Scientist: The target is an HK97 gp10 family phage protein from Bacillota.

Target sequence: MKVNVKVTLNHDALKQLEQIQQQAIEMTGEAVKTDIVTSQVVPKQIGELERSGHVVVDKGKIKLVYDTPYARRLYWHPEYNFRTDKNPNARGKWMEPYYAGEKKKFVQQTFAQFVKQLSKGMIK

Starting minibinder sequence: GLPELEIDIGGDKEDSEAKIAYQAIKRPLRDSDNFEKKQARLAKRLKKSPGDIELAKEILREGAKMAKKYPGLNVIVTITITN

Structure prediction before any mutation:
């Protein structure tokens, strides 16, 4: 009597699992962009600067970037007197709370929620 | 340079929710790699000794452990018996 046994893994599921972290980071970037818009913190006249915010992949890193001709000047000069008739909380350095302030926890929790959503049933 | 925020999840040593979620992905990937390496070694041994029922049972037992630990990975078992 001869026995042959073959046990294999679903390679599509493994591939999907590898991609979840990348997808969750991208979705987190979009969620941060939305939270910035909702917080009304971007200097705003017609909204071009606020609309310019977008998530990019740069050499394996996920970044939220603002790229109008004047984005650099307004972001790095928080001492300016920003108009507040469109966005009442307009400020410079509008992304700083997310990496060095009170919204760092929001970023962490948002990432974890997306991992849980994307991985439903695969790892628990 | 232009205003940009890098999304960096893996840098903290503390057990944040983000780090826990990151490790929950990394752990099944590592376990899958180790499992496939072990299965390859056991399969080579069974080819050299195709009547070794205890080795066949070990292959199945390791597969069952993997399927129970990670049901979403859909472990597939094929058994062929010949006289």

All structures and outcomes here come from computed predictions, with nothing measured.

What happens with Gly51Tyr, in a binder loop, together with Leu60Gly in its second helix?

Colleague: The score is about level, so the start remains the running best. Tyr51 rests against target Met1 and Lys2, where glycine only grazes Met1, while Gly60 gives up most of leucine's contact with target Val5. A gain may offset a loss, or neither edit may matter much.

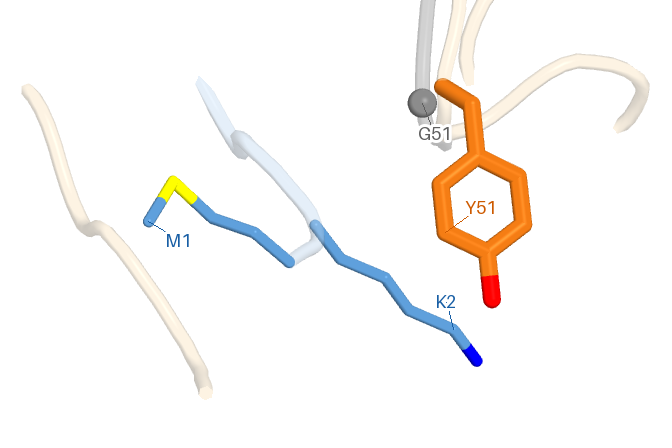
Gly51Tyr beside target Met1 and Lys2, with the old binder overlaid on the new pose, the old side chain gray, the new one orange and target residues blue. Each close-up shows one of several predicted models, with close polar atoms joined by dashes; only those that persist from model to model count as bonds in the text.

Scientist: How about Ile7Trp in the first strand, with Leu29Ala in the first helix?

Colleague: That pair is predicted to diminish binding. Binder Ile7 sits against target Ile25, Gly29 and Ile62 and pairs backbones with Ile62, while binder Leu29 meets target Leu17 and Glu18. The candidate has no reliable modelled arrangement, so crowding by tryptophan is only a guess, and neither edit can be blamed alone.

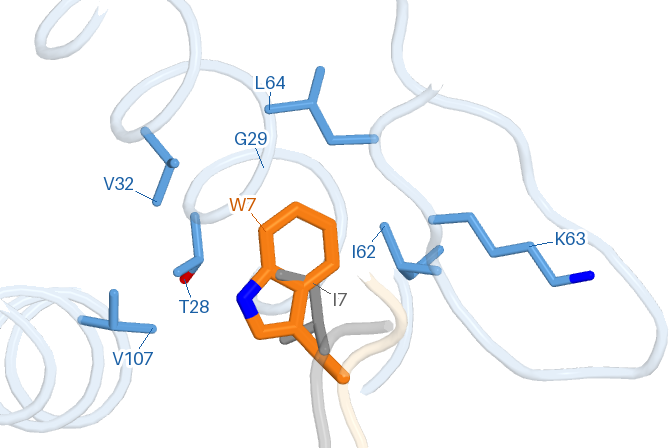
Ile7Trp among target Thr28, Gly29, Val32 and Ile62.

Scientist: And Glu36Gln, in the first helix?

Colleague: Predicted binding is essentially unchanged. Glutamine keeps the contact with target Leu9 but drops glutamate's hydrogen bond to target His11, suggesting that neither that bond nor the negative charge counts for much here.

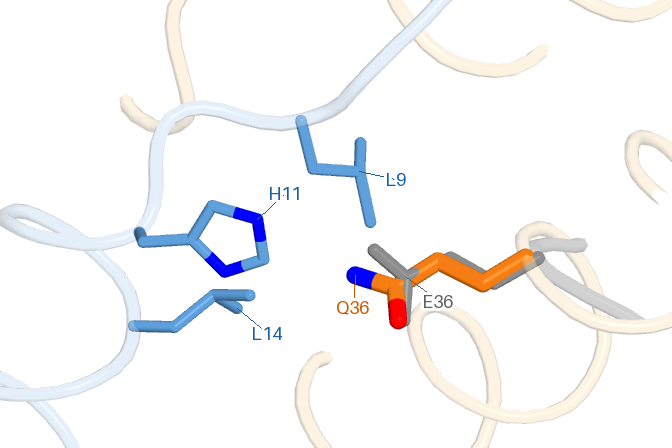
Glu36Gln near target Leu9, His11 and Leu14, with the old binder overlaid on the new pose.

Scientist: What does Ile25His do in the same binder helix?

Colleague: It is inferior by the score. Isoleucine nestles among target Leu17, Ile20, Gln21 and Val115. Histidine retains the first two and hydrogen-bonds to the Leu17 backbone, but loses the others, and binder Glu36 loses its bond to target His11. A polar ring probably suits this largely greasy patch less well.

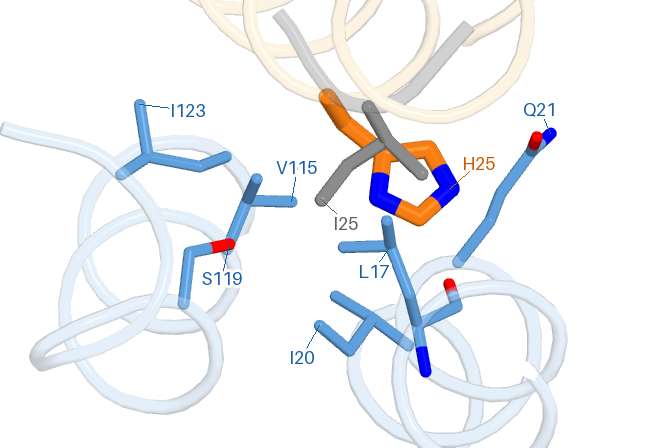
Binder Ile25His amid target Leu17, Ile20, Gln21 and Val115.

Scientist: What about Glu6Ala, in the first strand?

Colleague: The score hardly moves. Glutamate lies along target Lys61 and forms a salt bridge with it, whereas alanine merely brushes target Ile62 and Lys63. The charge pair appears dispensable, perhaps because water competes for both partners.

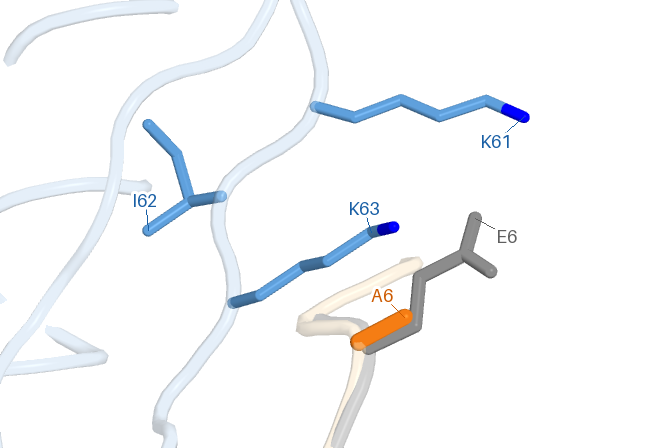
Glu6Ala alongside target Lys61, Ile62 and Lys63.

Scientist: And Gly1Ala, at the binder's amino terminus?

Colleague: It comes out about even with the start, which is still the running best. The glycine backbone hydrogen-bonds to target Arg72 and Trp76, and alanine keeps only the Trp76 bond. The salt bridge from binder Glu6 to target Lys61 also disappears, again at no evident cost.

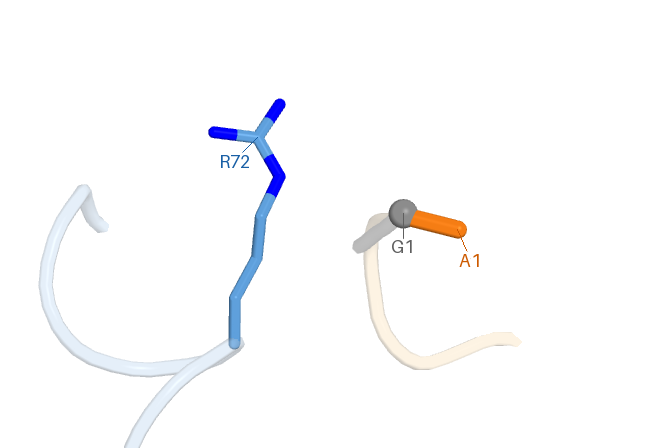
Gly1Ala next to target Arg72.

Scientist: How do the loop edits Leu2Pro and Ile9Phe fare together?

Colleague: They are predicted to boost binding, and this candidate becomes the running best. Pro2 keeps leucine's contact with target Asp67 and adds Val65. Phe9 reaches target Ile62 and Val107 as well as the Phe111 that isoleucine touches, and binder Asp8 now meets target Lys61. The aromatic ring may fill a hydrophobic space, and proline may stiffen the approach to the strand, but their contributions cannot be separated.

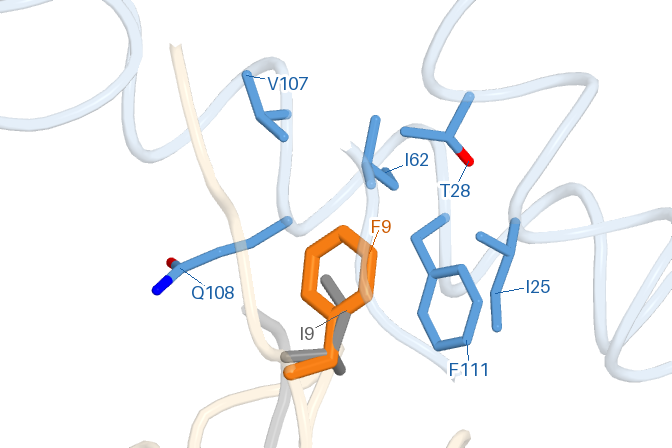
Ile9Phe among target Ile62, Val107 and Phe111.

Scientist: What comes of Gly72Phe, in the loop before the second strand?

Colleague: This candidate is superior by the score and takes over as the running best. Glycine only skims target Ala13 and Met122, whereas phenylalanine lies against target Leu17, Met122 and Ile123. The likely benefit is burial of a nonpolar patch that glycine, with no side chain, cannot cover.

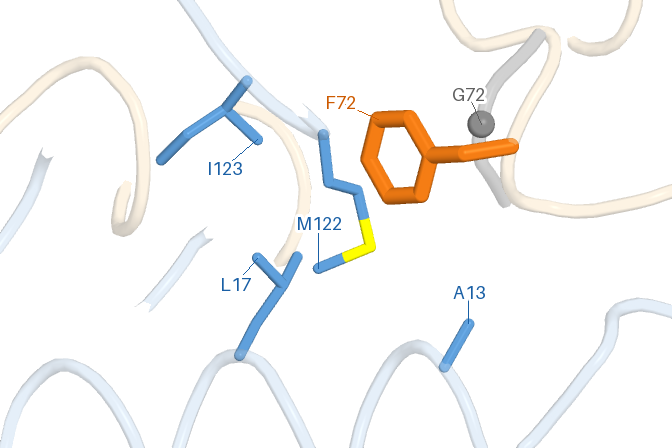
Gly72Phe beside target Ala13, Leu17, Met122 and Ile123.

Scientist: Suppose Ala18Val in the first helix comes with the loop edit Leu73Thr?

Colleague: The combination is inferior by the score. Val18 adds target Phe111 to alanine's contact with Gln108. Thr73 preserves the backbone hydrogen bond to target Asn10 but loses leucine's contact with Leu14, and binder Phe9 shifts from target Val107 toward target Ile25 and Thr28. Either the lost hydrophobic contact or that shift could be responsible.

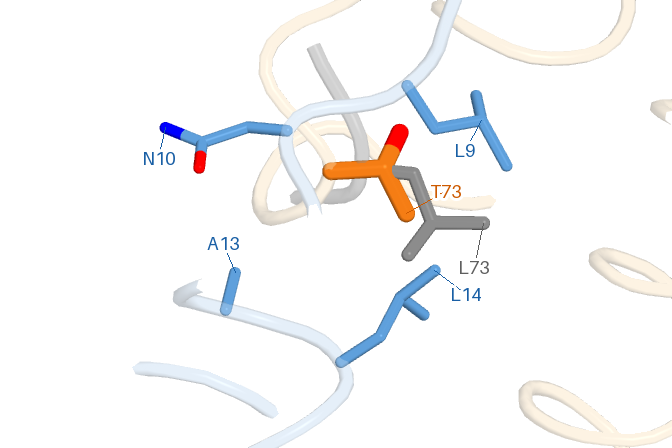
Leu73Thr near target Leu9, Asn10, Ala13 and Leu14.

Scientist: And Glu17Ser in the first helix, plus Val77Tyr in the second strand?

Colleague: There is no appreciable change in predicted binding. Glutamate and serine both make only glancing contact around target Gln109 and Ala112. Tyrosine meets target Val7 just as valine does, so the larger side chain finds no additional partner.

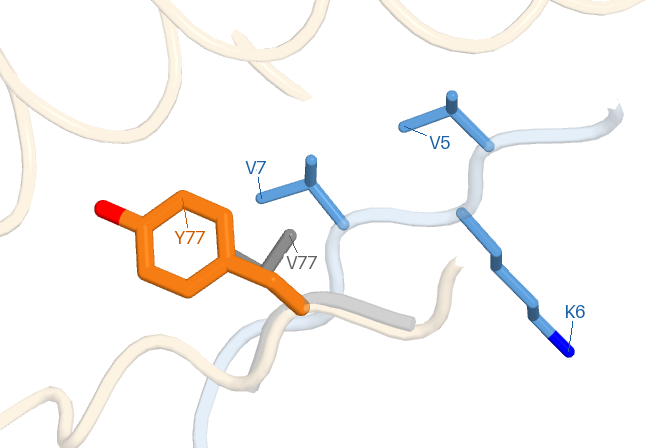
Val77Tyr alongside target Val5, Lys6 and Val7.

Scientist: What is the effect of Leu5Phe, in the first strand?

Colleague: Binding is predicted to diminish. Like leucine, phenylalanine pairs backbones with target Leu64 and touches Met95 and Tyr99. It also presses against target Val32, Leu64 and Tyr98, while binder Asp8 loses target Lys61. The contacts do not readily explain the decline, though the ring may be too bulky for a space that leucine already fits.

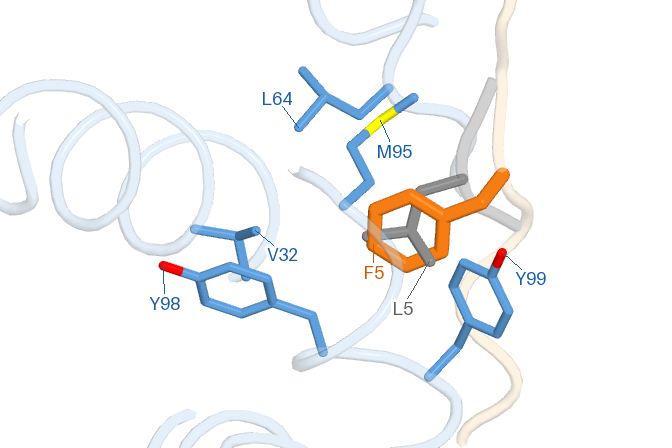
Leu5Phe among target Val32, Leu64, Met95, Tyr98 and Tyr99.

Scientist: How does Leu29Val compare, in the first helix?

Colleague: By the score it is superior, so it joins the running best. Leucine touches target Leu14, Leu17 and Glu18, and valine only Glu18. Along the helix, however, binder Lys26, Ser32 and Gln39 gain contacts with target Gln21, Leu9 and Val7, respectively, although binder Glu36 and Pro50 lose some. The shorter side chain may let the helix settle differently against the target.

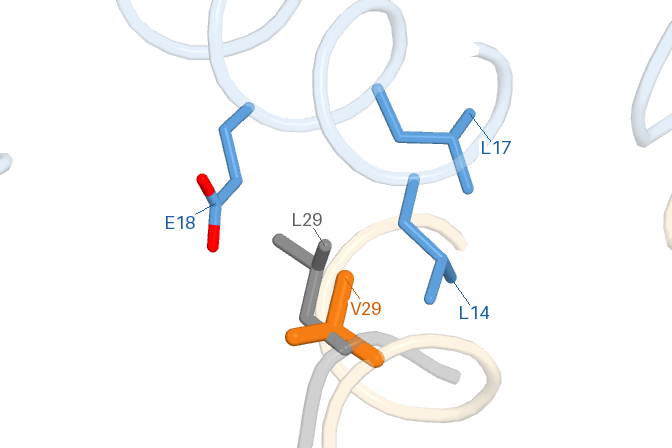
Leu29Val facing target Leu14, Leu17 and Glu18.

Scientist: And Glu36Asp, farther along that helix?

Colleague: That edit is predicted to diminish binding. Both acids hydrogen-bond to target His11, but binder Ser32, Ala43 and Leu46 lose their contacts with target Leu9, Val5 and Val3, while binder Pro50 and Leu60 gain others. Since glutamine is tolerated in the starting design, length may matter more than charge. Aspartate is shorter and also less favorable in a helix.

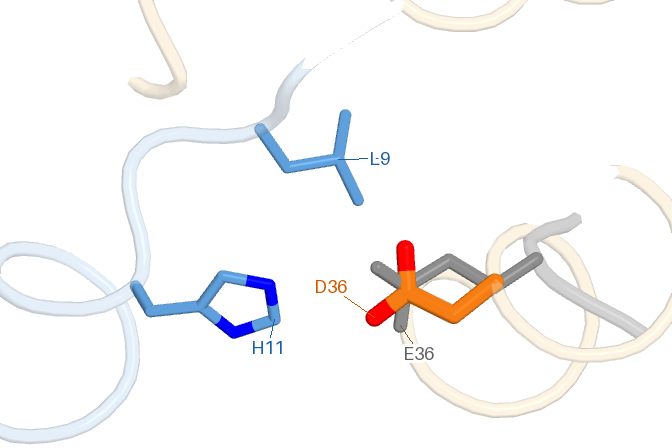
Glu36Asp near target Leu9 and His11.

Scientist: What about Val75Ser, just before the second strand?

Colleague: It scores as inferior to the running best. Valine leans on target Leu9, whereas serine scarcely reaches Val7, Thr8 or Leu9. Binder Ser32, Gln39 and Ala43 also lose contacts, despite gains at Glu36 and Pro50. A small polar group is probably a poor cover for the target's leucine.

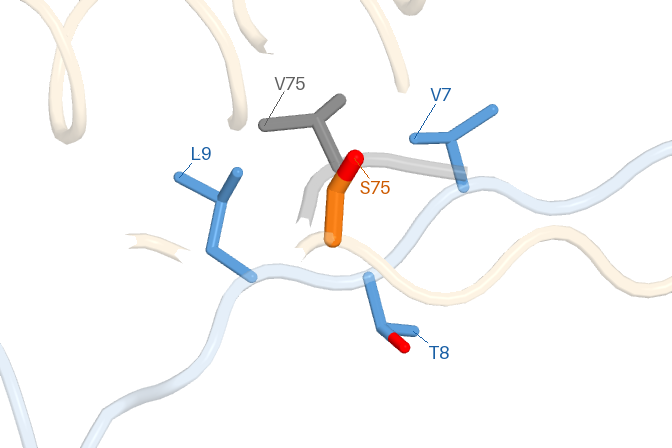
Val75Ser beside target Val7, Thr8 and Leu9.

Scientist: What happens with Phe72Gly, which restores that loop's original residue?

Colleague: The candidate is far inferior by the score, so Phe72 stays. In the running best, its ring touches target Ala13, Leu17, Met122 and Ile123, and glycine leaves only faint contact with Ala13 and Met122. Contacts along the binder's first helix also rearrange. Both directions of this edit support the value of covering that patch.

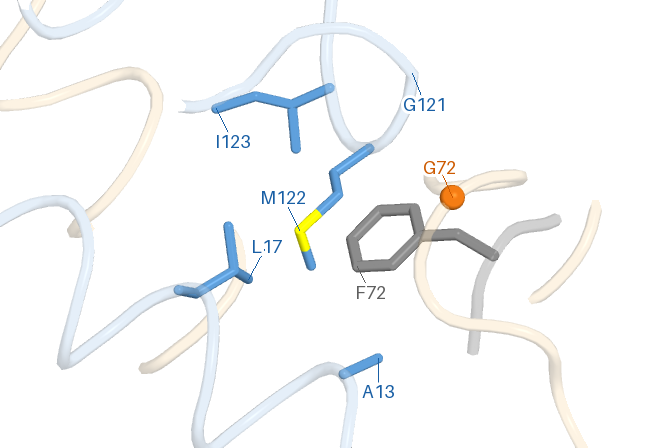
Phe72Gly with target Ala13, Leu17, Met122 and Ile123.

Scientist: How about Lys26Gln in the first helix, Ala56Met in the second, and Ile76Thr in the second strand?

Colleague: Together they are predicted to boost binding, and all three enter the running best. Gln26 keeps lysine's contact with target Gln21 and adds hydrogen bonds to Glu18 and Gln21. Thr76 retains the backbone pairing with target Thr8 and adds another hydrogen bond to it. Neither residue at binder position 56 touches the target consistently, and binder Glu4 loses its salt bridge to target Lys63. The new hydrogen bonds plausibly help, but no edit is isolated.

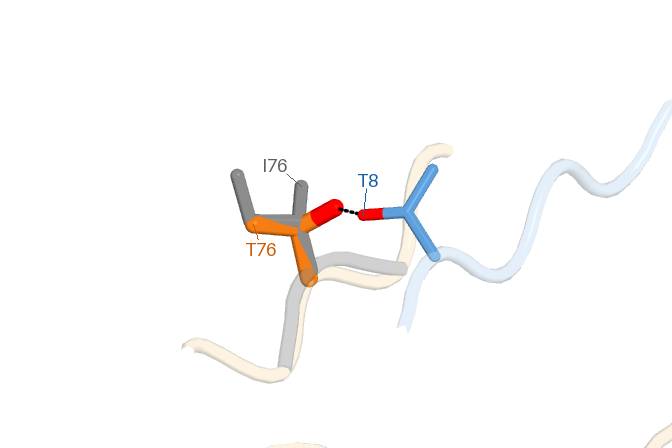
Ile76Thr opposite target Thr8.

Scientist: And Pro3Tyr, in the amino-terminal loop?

Colleague: It roughly ties with the running best and is not kept. Tyrosine preserves proline's backbone bond to target Tyr66 and its contacts with Ala71, Arg72 and Tyr75, adding Trp76 and Met95. Binder Gly1 gains backbone bonds, but Pro2 loses target Val65 and Ile7 loses target Val107. These changes may cancel out.

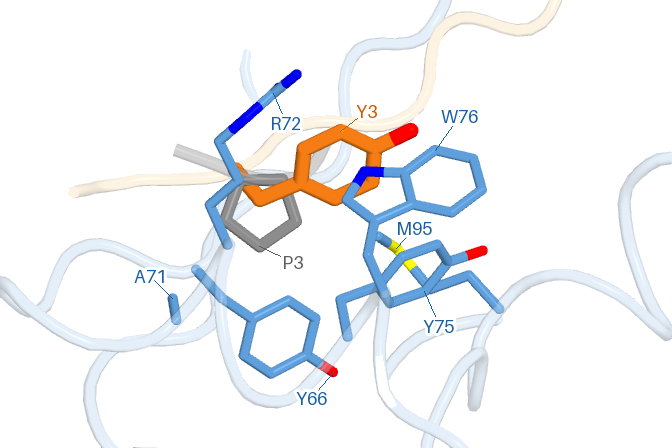
Pro3Tyr among target Tyr66, Arg72, Tyr75, Trp76 and Met95.

Scientist: Which candidate is best overall?

Colleague: The one carrying Leu2Pro, Ile9Phe, Lys26Gln, Leu29Val, Ala56Met, Gly72Phe and Ile76Thr. It is far superior to the start by the score, and its interface is predicted with confidence.

Final sequence: GPPELEIDFGGDKEDSEAKIAYQAIQRPVRDSDNFEKKQARLAKRLKKSPGDIELMKEILREGAKMAKKYPFLNVTVTITITN

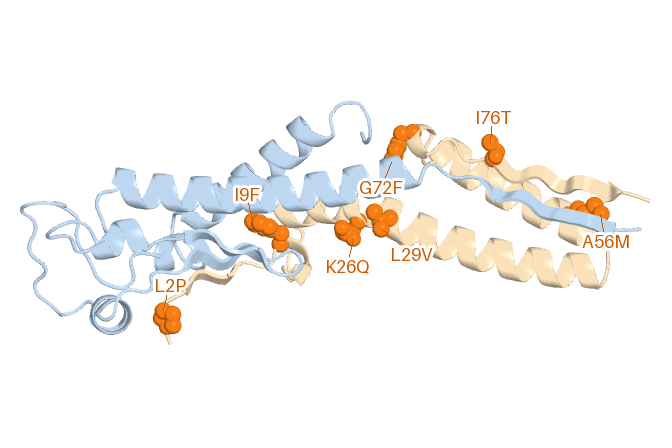
The whole final complex, with the target pale blue, the binder pale orange and side chains that differ from the start as orange spheres.

Scientist: So what does this target want from a binder?

Colleague: The predictions favor backbone pairing along two target strands, with fitted hydrophobic side chains nearby. Binder Leu5 and Ile7 pair with target Leu64 and Ile62, while binder threonines 76, 78, 80 and 82 run along target Thr8, Lys6, Asn4 and Lys2.

The clearest side-chain preference is phenylalanine at binder position 72, covering target Leu17, Met122 and Ile123. Single edits also favor aliphatic residues in the binder: leucine at 5, isoleucine at 25, and valine at 29 and 75. Binder Pro2, aromatic Phe9 and the neutral hydrogen-bonding residues Gln26 and Thr76 have support only as parts of combinations.

The predictions argue against stripping position 72 to glycine, putting polar residues at 25 or 75, enlarging 5 to phenylalanine or shortening 36 to aspartate. Tryptophan at 7 and threonine at 73 are suspect, though each appears only alongside another edit. The charges at 6 and 36 seem optional, and extra bulk at 3 brings no clear gain, so a larger side chain is most promising where nonpolar target surface is still uncovered.